Fitting a nanobody to a MerR-type helix-turn-helix domain

The target, an HTH merR-type domain-containing protein from Salipiger pallidus, posed a problem of mixed chemistry. Its site combined aromatic and aliphatic side chains, mostly on helices, with charged groups and exposed loop backbone. A binder had to cover the greasy parts without stranding the polar ones.

Target sequence: MIAPATPTERYQTISKVAEQLQYPPHILRFWESKFPFLTPVQRAGGRRYYRREDIALLQVVAYLLHEKGPTLKAVQSRYKDLGKRNFLR

Starting nanobody: EVQLQESGGGLVQAGGSLRLSCAASGSIAGAAILGWYRQAPGKQREVVAVIYSRGSTDYVDSVKGRFTISRDNAKNTVYLQMNSLKPEDTAVYYCNVFVREGGPREEWGKGTLVTVSS

Folding the sequences together gives this model.
Amino acid sequence: MIAPATPTERYQTISKVAEQLQYPPHILRFWESKFPFLTPVQRAGGRRYYRREDIALLQVVAYLLHEKGPTLKAVQSRYKDLGKRNFLR
Amino acid sequence: EVQLQESGGGLVQAGGSLRLSCAASGSIAGAAILGWYRQAPGKQREVVAVIYSRGSTDYVDSVKGRFTISRDNAKNTVYLQMNSLKPEDTAVYYCNVFVREGGPREEWGKGTLVTVSS
């Protein structure tokens, strides 16, 4: 069976994102509850889907929490101050 | 590979304090995330507090300001200081170690019961 050419650039499930980022899904959900700018797309049935931008935001969050050691509040404040584009930089 | 054992649970009156300990059978210094979780009867297990590898911490909103997570790498132990306890804090509390290096893996403790009476 050939997987559909569903673009990974468009939408991914939490399971695929968790596998890609190498974090448990429950940690990703916890970060979403703490960072309002993490707003994955929800479809019928309430399942979360992640766009490429959402995955990149999660990667930056993971980096900031582990490499620089800021609080979740500090990460939130940085996003608010910089905006999405500059935060990803 | 690492085994975790929680202790320090028990019965306490509302407003009281408890300190939970989680002893690890091996080094926790390389853990990406150390955490405390809880599961109340009939509910799903939820994150209570986490400490990241570089020392920053985060908490579920309902415990912020009352609970403090900490670790002692020399003793391979994670702590949860719980102050101003409420009946809503009644749950089985679990320790968790998450490691990324060498592939993602989690280790869970067996849990310790905390009961907060009104």

Residues are numbered sequentially along each chain, not by an antibody scheme. Every structure and outcome here was computed, and none was measured in a lab.

The starting nanobody was the initial running best. Its CDR1 and CDR3 met the target around Y23, while CDR2 ran from the target's F30 and W31 to the stretch between L65 and L72.

1. I33V + P104T decreased predicted affinity. In CDR1, I33 had touched the target's Y23, I27 and H66, but the shorter valine reached only Y23. In CDR3, threonine largely gave up proline's contact with target Q22, although the binder's F98 and R100 now leaned on it. Either loss could have mattered.

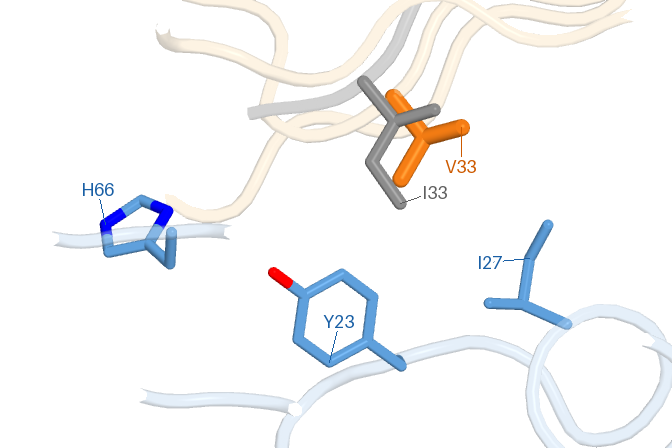
I33V beside target Y23, I27 and H66, with the old side chain gray, the new one orange and target residues blue. The close-ups each come from a single predicted structure, whose polar contacts are dashed; the text follows the consensus of the predictions, so the two can differ.

2. I33Y + R54H left predicted affinity about level, and the running best stayed. Tyrosine kept only the contact with target I27. In CDR2, histidine lost arginine's hydrogen bond to the target's E67 backbone and lay against H66 and G69. New packing by the binder's V50 on target I27 and F30 may have compensated.

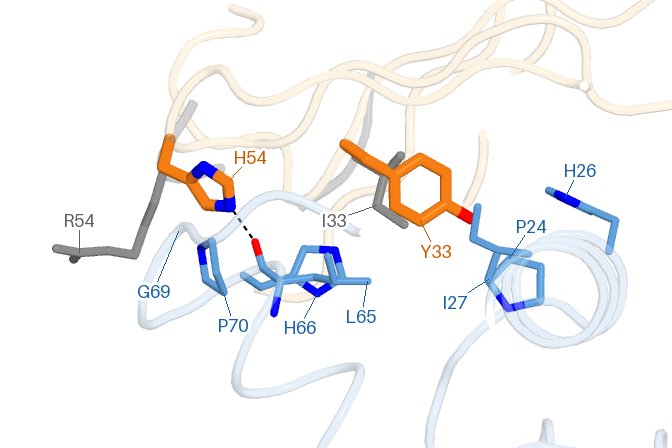
I33Y + R54H among target residues including I27, H66 and G69.

3. A32N + I33S was expected to be a weaker binder, and it could not be placed reliably on the target. A32 had only grazed target H66, whereas I33 had supplied a hydrophobic contact that a small, polar serine would struggle to replace.

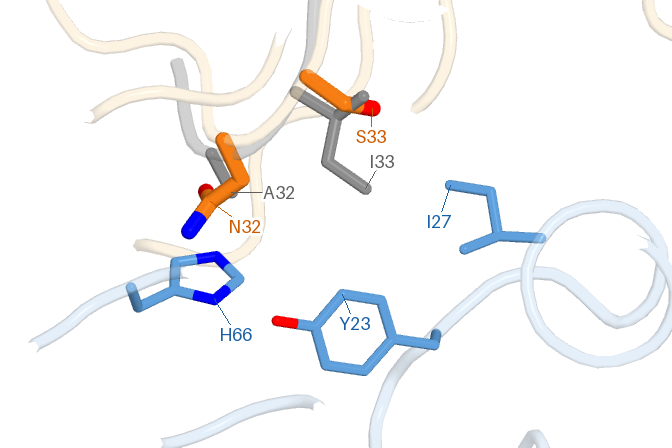
A32N + I33S near target Y23, I27 and H66.

4. With F98I + R100I, predicted affinity fell steeply. In CDR3, F98 had rested on target Y23 and P24, and R100 had hydrogen-bonded to the backbone of L21 and Q22. Isoleucine offers neither a flat ring nor a side-chain donor, a plausible cause, though the mutant's position was too uncertain to check.

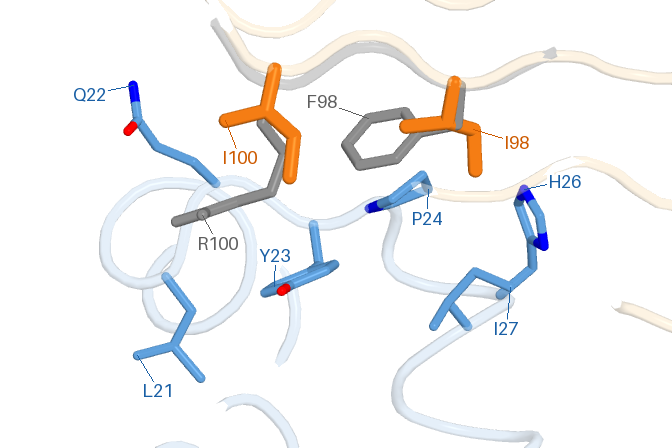
F98I + R100I laid onto the earlier design's pose, near target L21, Q22, Y23 and P24.

5. Y52T + F98D underperformed badly in silico, with no dependable binding geometry. In CDR2, Y52 had hydrogen-bonded to target W31 and packed against L65 and H66. Threonine was probably too short for that, and aspartate put a charge where F98 had made nonpolar contact.

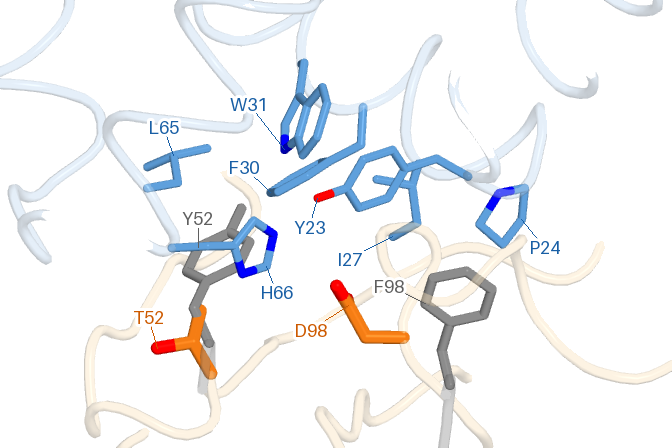
Y52T + F98D laid onto the earlier design's pose, with target residues including Y23, P24, W31 and L65.

6. Y52F alone lowered predicted affinity. The ring still packed on target W31 and L65, but the hydrogen bond to W31 and the contact with H66 were gone. A new bond from the binder's S53 to the target's H66 backbone did not make up the difference. Since only a hydroxyl had been removed, that group appeared to matter.

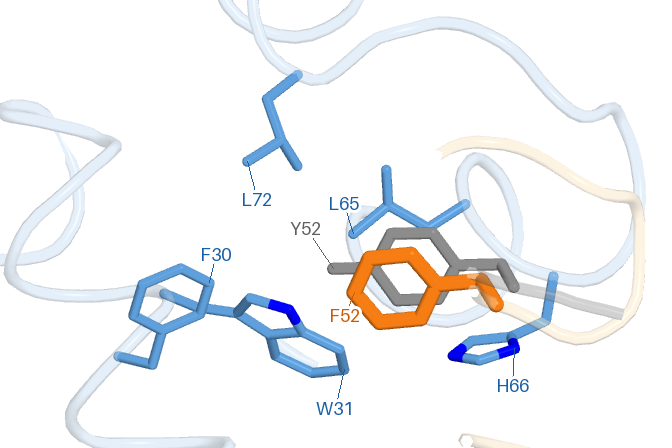
Y52F beside target W31, L65 and H66.

7. A32N + E106Y underperformed in silico. Asparagine, like alanine, merely brushed target H66. In CDR3, tyrosine kept glutamate's contact with target P24 but lost the packing and hydrogen bond to H26, suggesting that a carboxylate suited this histidine better. The binder's S56 also slipped off target G69.

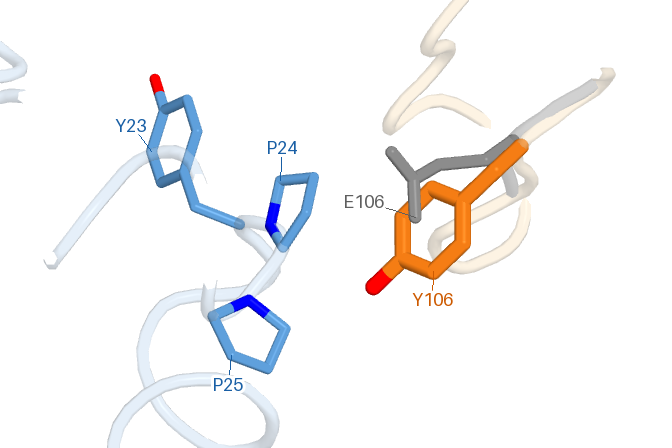
E106Y near target Y23, P24 and P25, with the old binder laid onto the new pose.

8. S56L + G103F made little difference to predicted affinity and was not kept. In CDR2, leucine traded serine's contact with target G69 for packing on P70 and T71, and the binder's D58 gained a salt bridge to target K34. CDR3 position 103 found no lasting partner before or after.

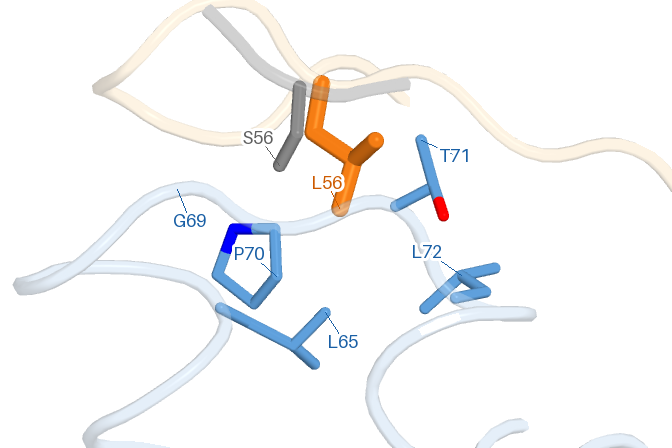
S56L beside target G69, P70 and T71.

9. Predicted affinity decreased with Y52L + P104S, and the pose became uncertain. Leucine could not supply Y52's hydrogen bond to target W31, while serine removed the proline ring that had touched target Q22.

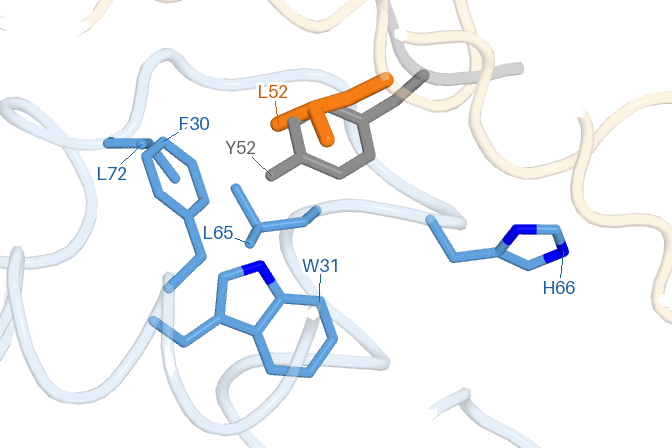
Y52L near target W31, L65 and H66.

10. Y52F + E106F was expected to be a far weaker binder. Phenylalanine removed the groups that had hydrogen-bonded to target W31 and H26. The drop exceeded that of Y52F alone, hinting that E106 contributed too, though no trustworthy pose emerged.

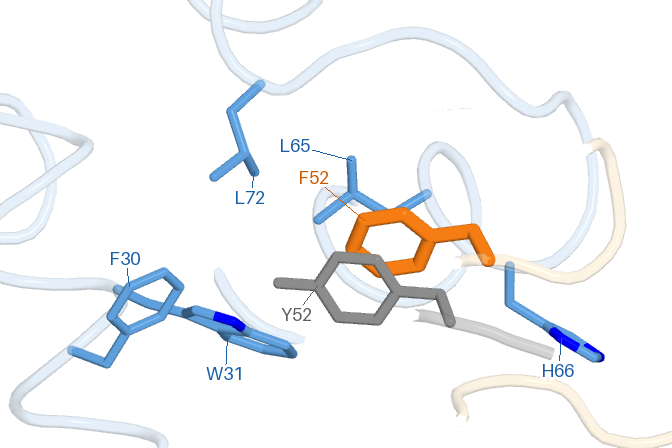
Y52F with target F30, W31, L65, H66 and L72.

11. Y59E + R100M reduced predicted affinity. CDR2 position 59 kept its hydrogen bond to target K34, which used the binder's backbone. Methionine still packed on target Y23 but lost arginine's bonds to the L21 and Q22 backbone. That was the likelier cost, although CDR2 contacts also shifted.

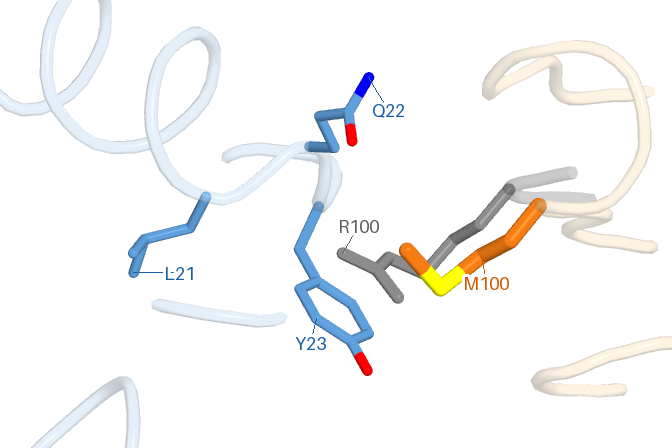
R100M beside target L21, Q22 and Y23.

12. For Y52R + R100P, predicted affinity dropped sharply and no convincing pose remained. Arginine brought a flexible, charged chain to the hydrophobic patch at target W31 and L65. Proline could not donate the hydrogen bonds that R100 had made to the target's backbone.

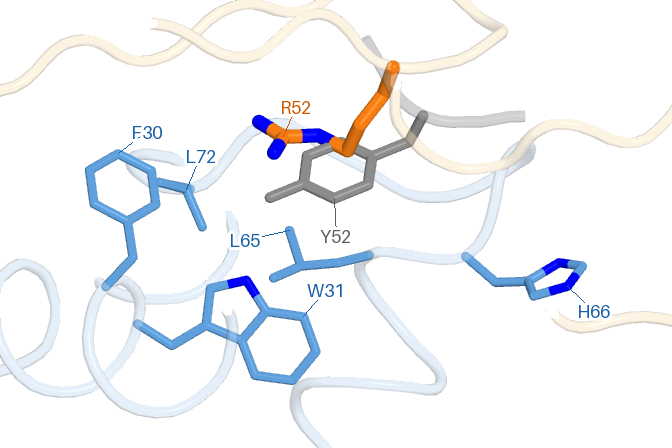
Y52R near target W31, L65 and H66.

13. Y52F + D58N was predicted to bind more weakly, with its placement in doubt. In CDR2, D58 had packed on target F30 and L72 and hydrogen-bonded to the L72 backbone. Y52F had already underperformed alone, so this said little about asparagine.

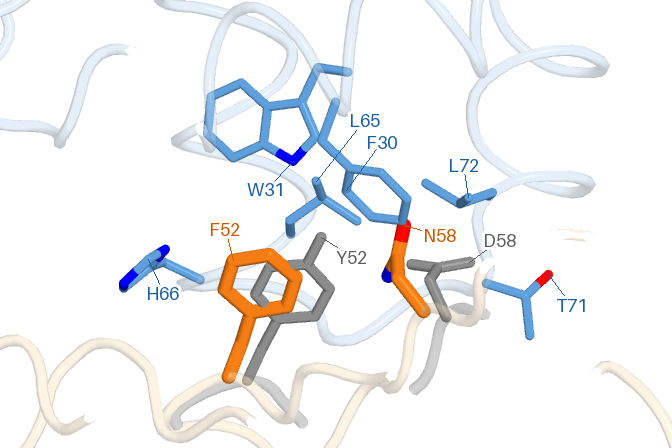
Y52F + D58N among target F30, W31, L65 and L72.

14. G102P left predicted affinity essentially unchanged and was not carried forward. Neither residue held a contact with the target, and any stiffening of CDR3 brought no evident benefit.

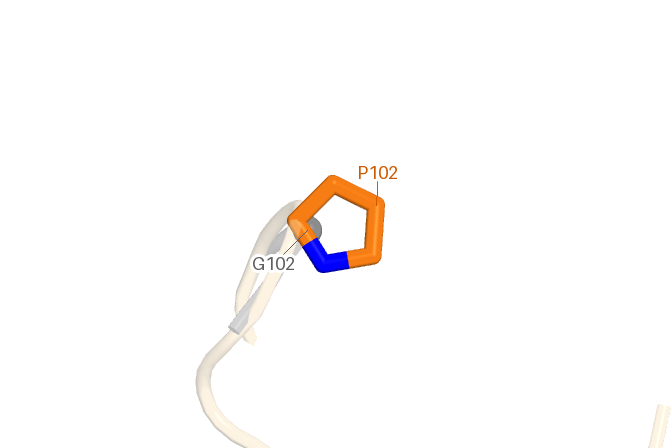
G102P, with no target residue close enough to be drawn.

15. S53Y + D58A outperformed in silico and became the running best. In CDR2, serine had scarcely reached target H66, but tyrosine packed against it, while the binder's R54 moved from H66 toward K68 and G69. Alanine gave up the bond to the target's L72 backbone yet still touched F30 and L72. The added ring could have helped, as could removing a charge from beside those nonpolar residues.

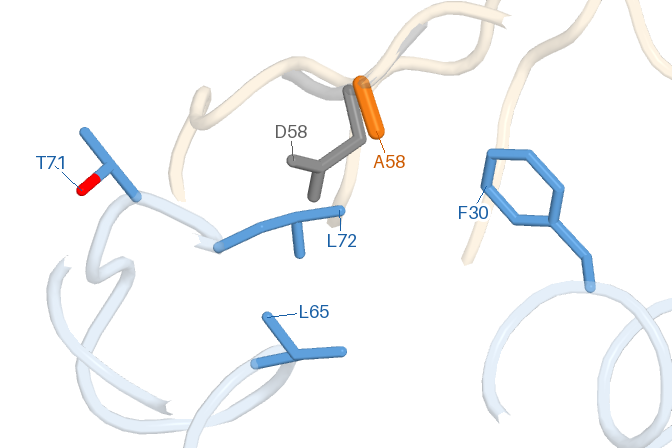
D58A beside target F30, L65, T71 and L72.

16. A32T + V99T, added to that design, increased predicted affinity, and both changes were kept. Where alanine had grazed target H66, threonine packed on Y23. CDR3 position 99 had no steady target contact either way, and the binder's R100 swapped its bond to the Q22 backbone for packing on that residue. T32 was the more visible explanation, but it was never tested alone.

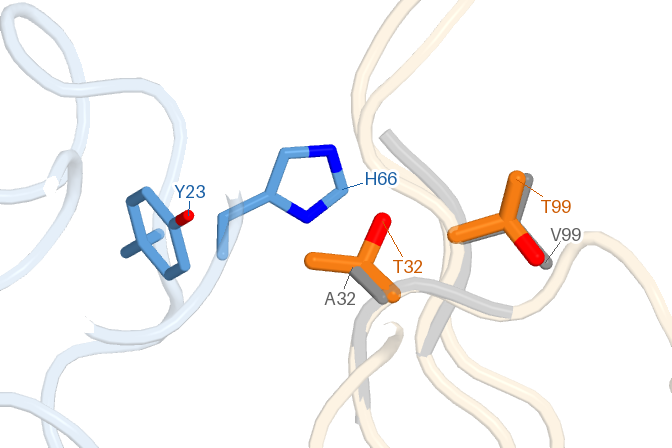
A32T + V99T with target Y23 and H66.

17. S56T was expected to be a stronger binder still and became the running best. By now S56 was hydrogen-bonding to the target's P70 backbone. Threonine kept that bond, added one to the G69 backbone and packed on P70 and T71. Leucine had earlier made the same packing without a net gain, so combining a hydroxyl with a little bulk seemed to suit this loop.

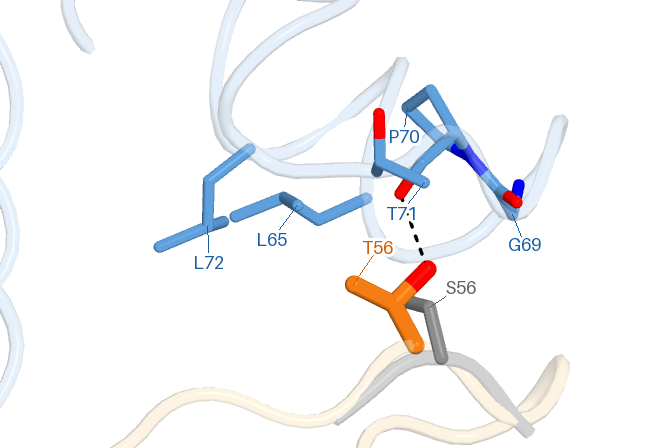
S56T beside target G69, P70 and T71.

The best design overall carried A32T + S53Y + S56T + D58A + V99T. It had a confidently modelled interface and far outperformed the start in silico.

Final nanobody: EVQLQESGGGLVQAGGSLRLSCAASGSIAGATILGWYRQAPGKQREVVAVIYYRGTTAYVDSVKGRFTISRDNAKNTVYLQMNSLKPEDTAVYYCNVFTREGGPREEWGKGTLVTVSS

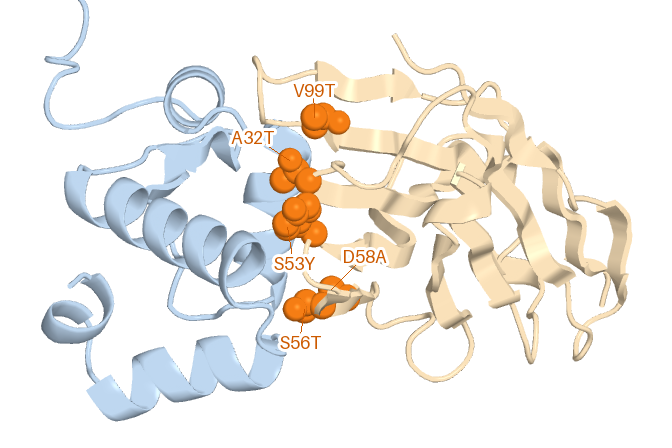
The final complex, with the target pale blue, the binder pale orange and side chains that differ from the start shown as orange spheres.

For this target, the predictions favor a CDR2 with tyrosine at 52, hydrogen-bonding to target W31, and threonine at 56, meeting the G69–T71 loop with both hydroxyl and methyl. They favor, as a pair, tyrosine at 53 against target H66 and alanine at 58 beside F30 and L72.

Around target Y23, they favor packing from the binder's T32 (introduced with T99), I33 and F98, with R100 donating to the target's L21 backbone and E106 bonding to H26. The evidence for these came from paired changes and is less certain. The framework contacts, Y37 on target H26, V47 on F30 and D61 with K34, persisted but were never varied.

The predictions argue most clearly against losing the Y52 hydroxyl. They also discourage shrinking I33, replacing F98, or stripping the polar ends from R100 and E106, and they showed no gain from changes at 102 and 103, which made no steady contact with the target.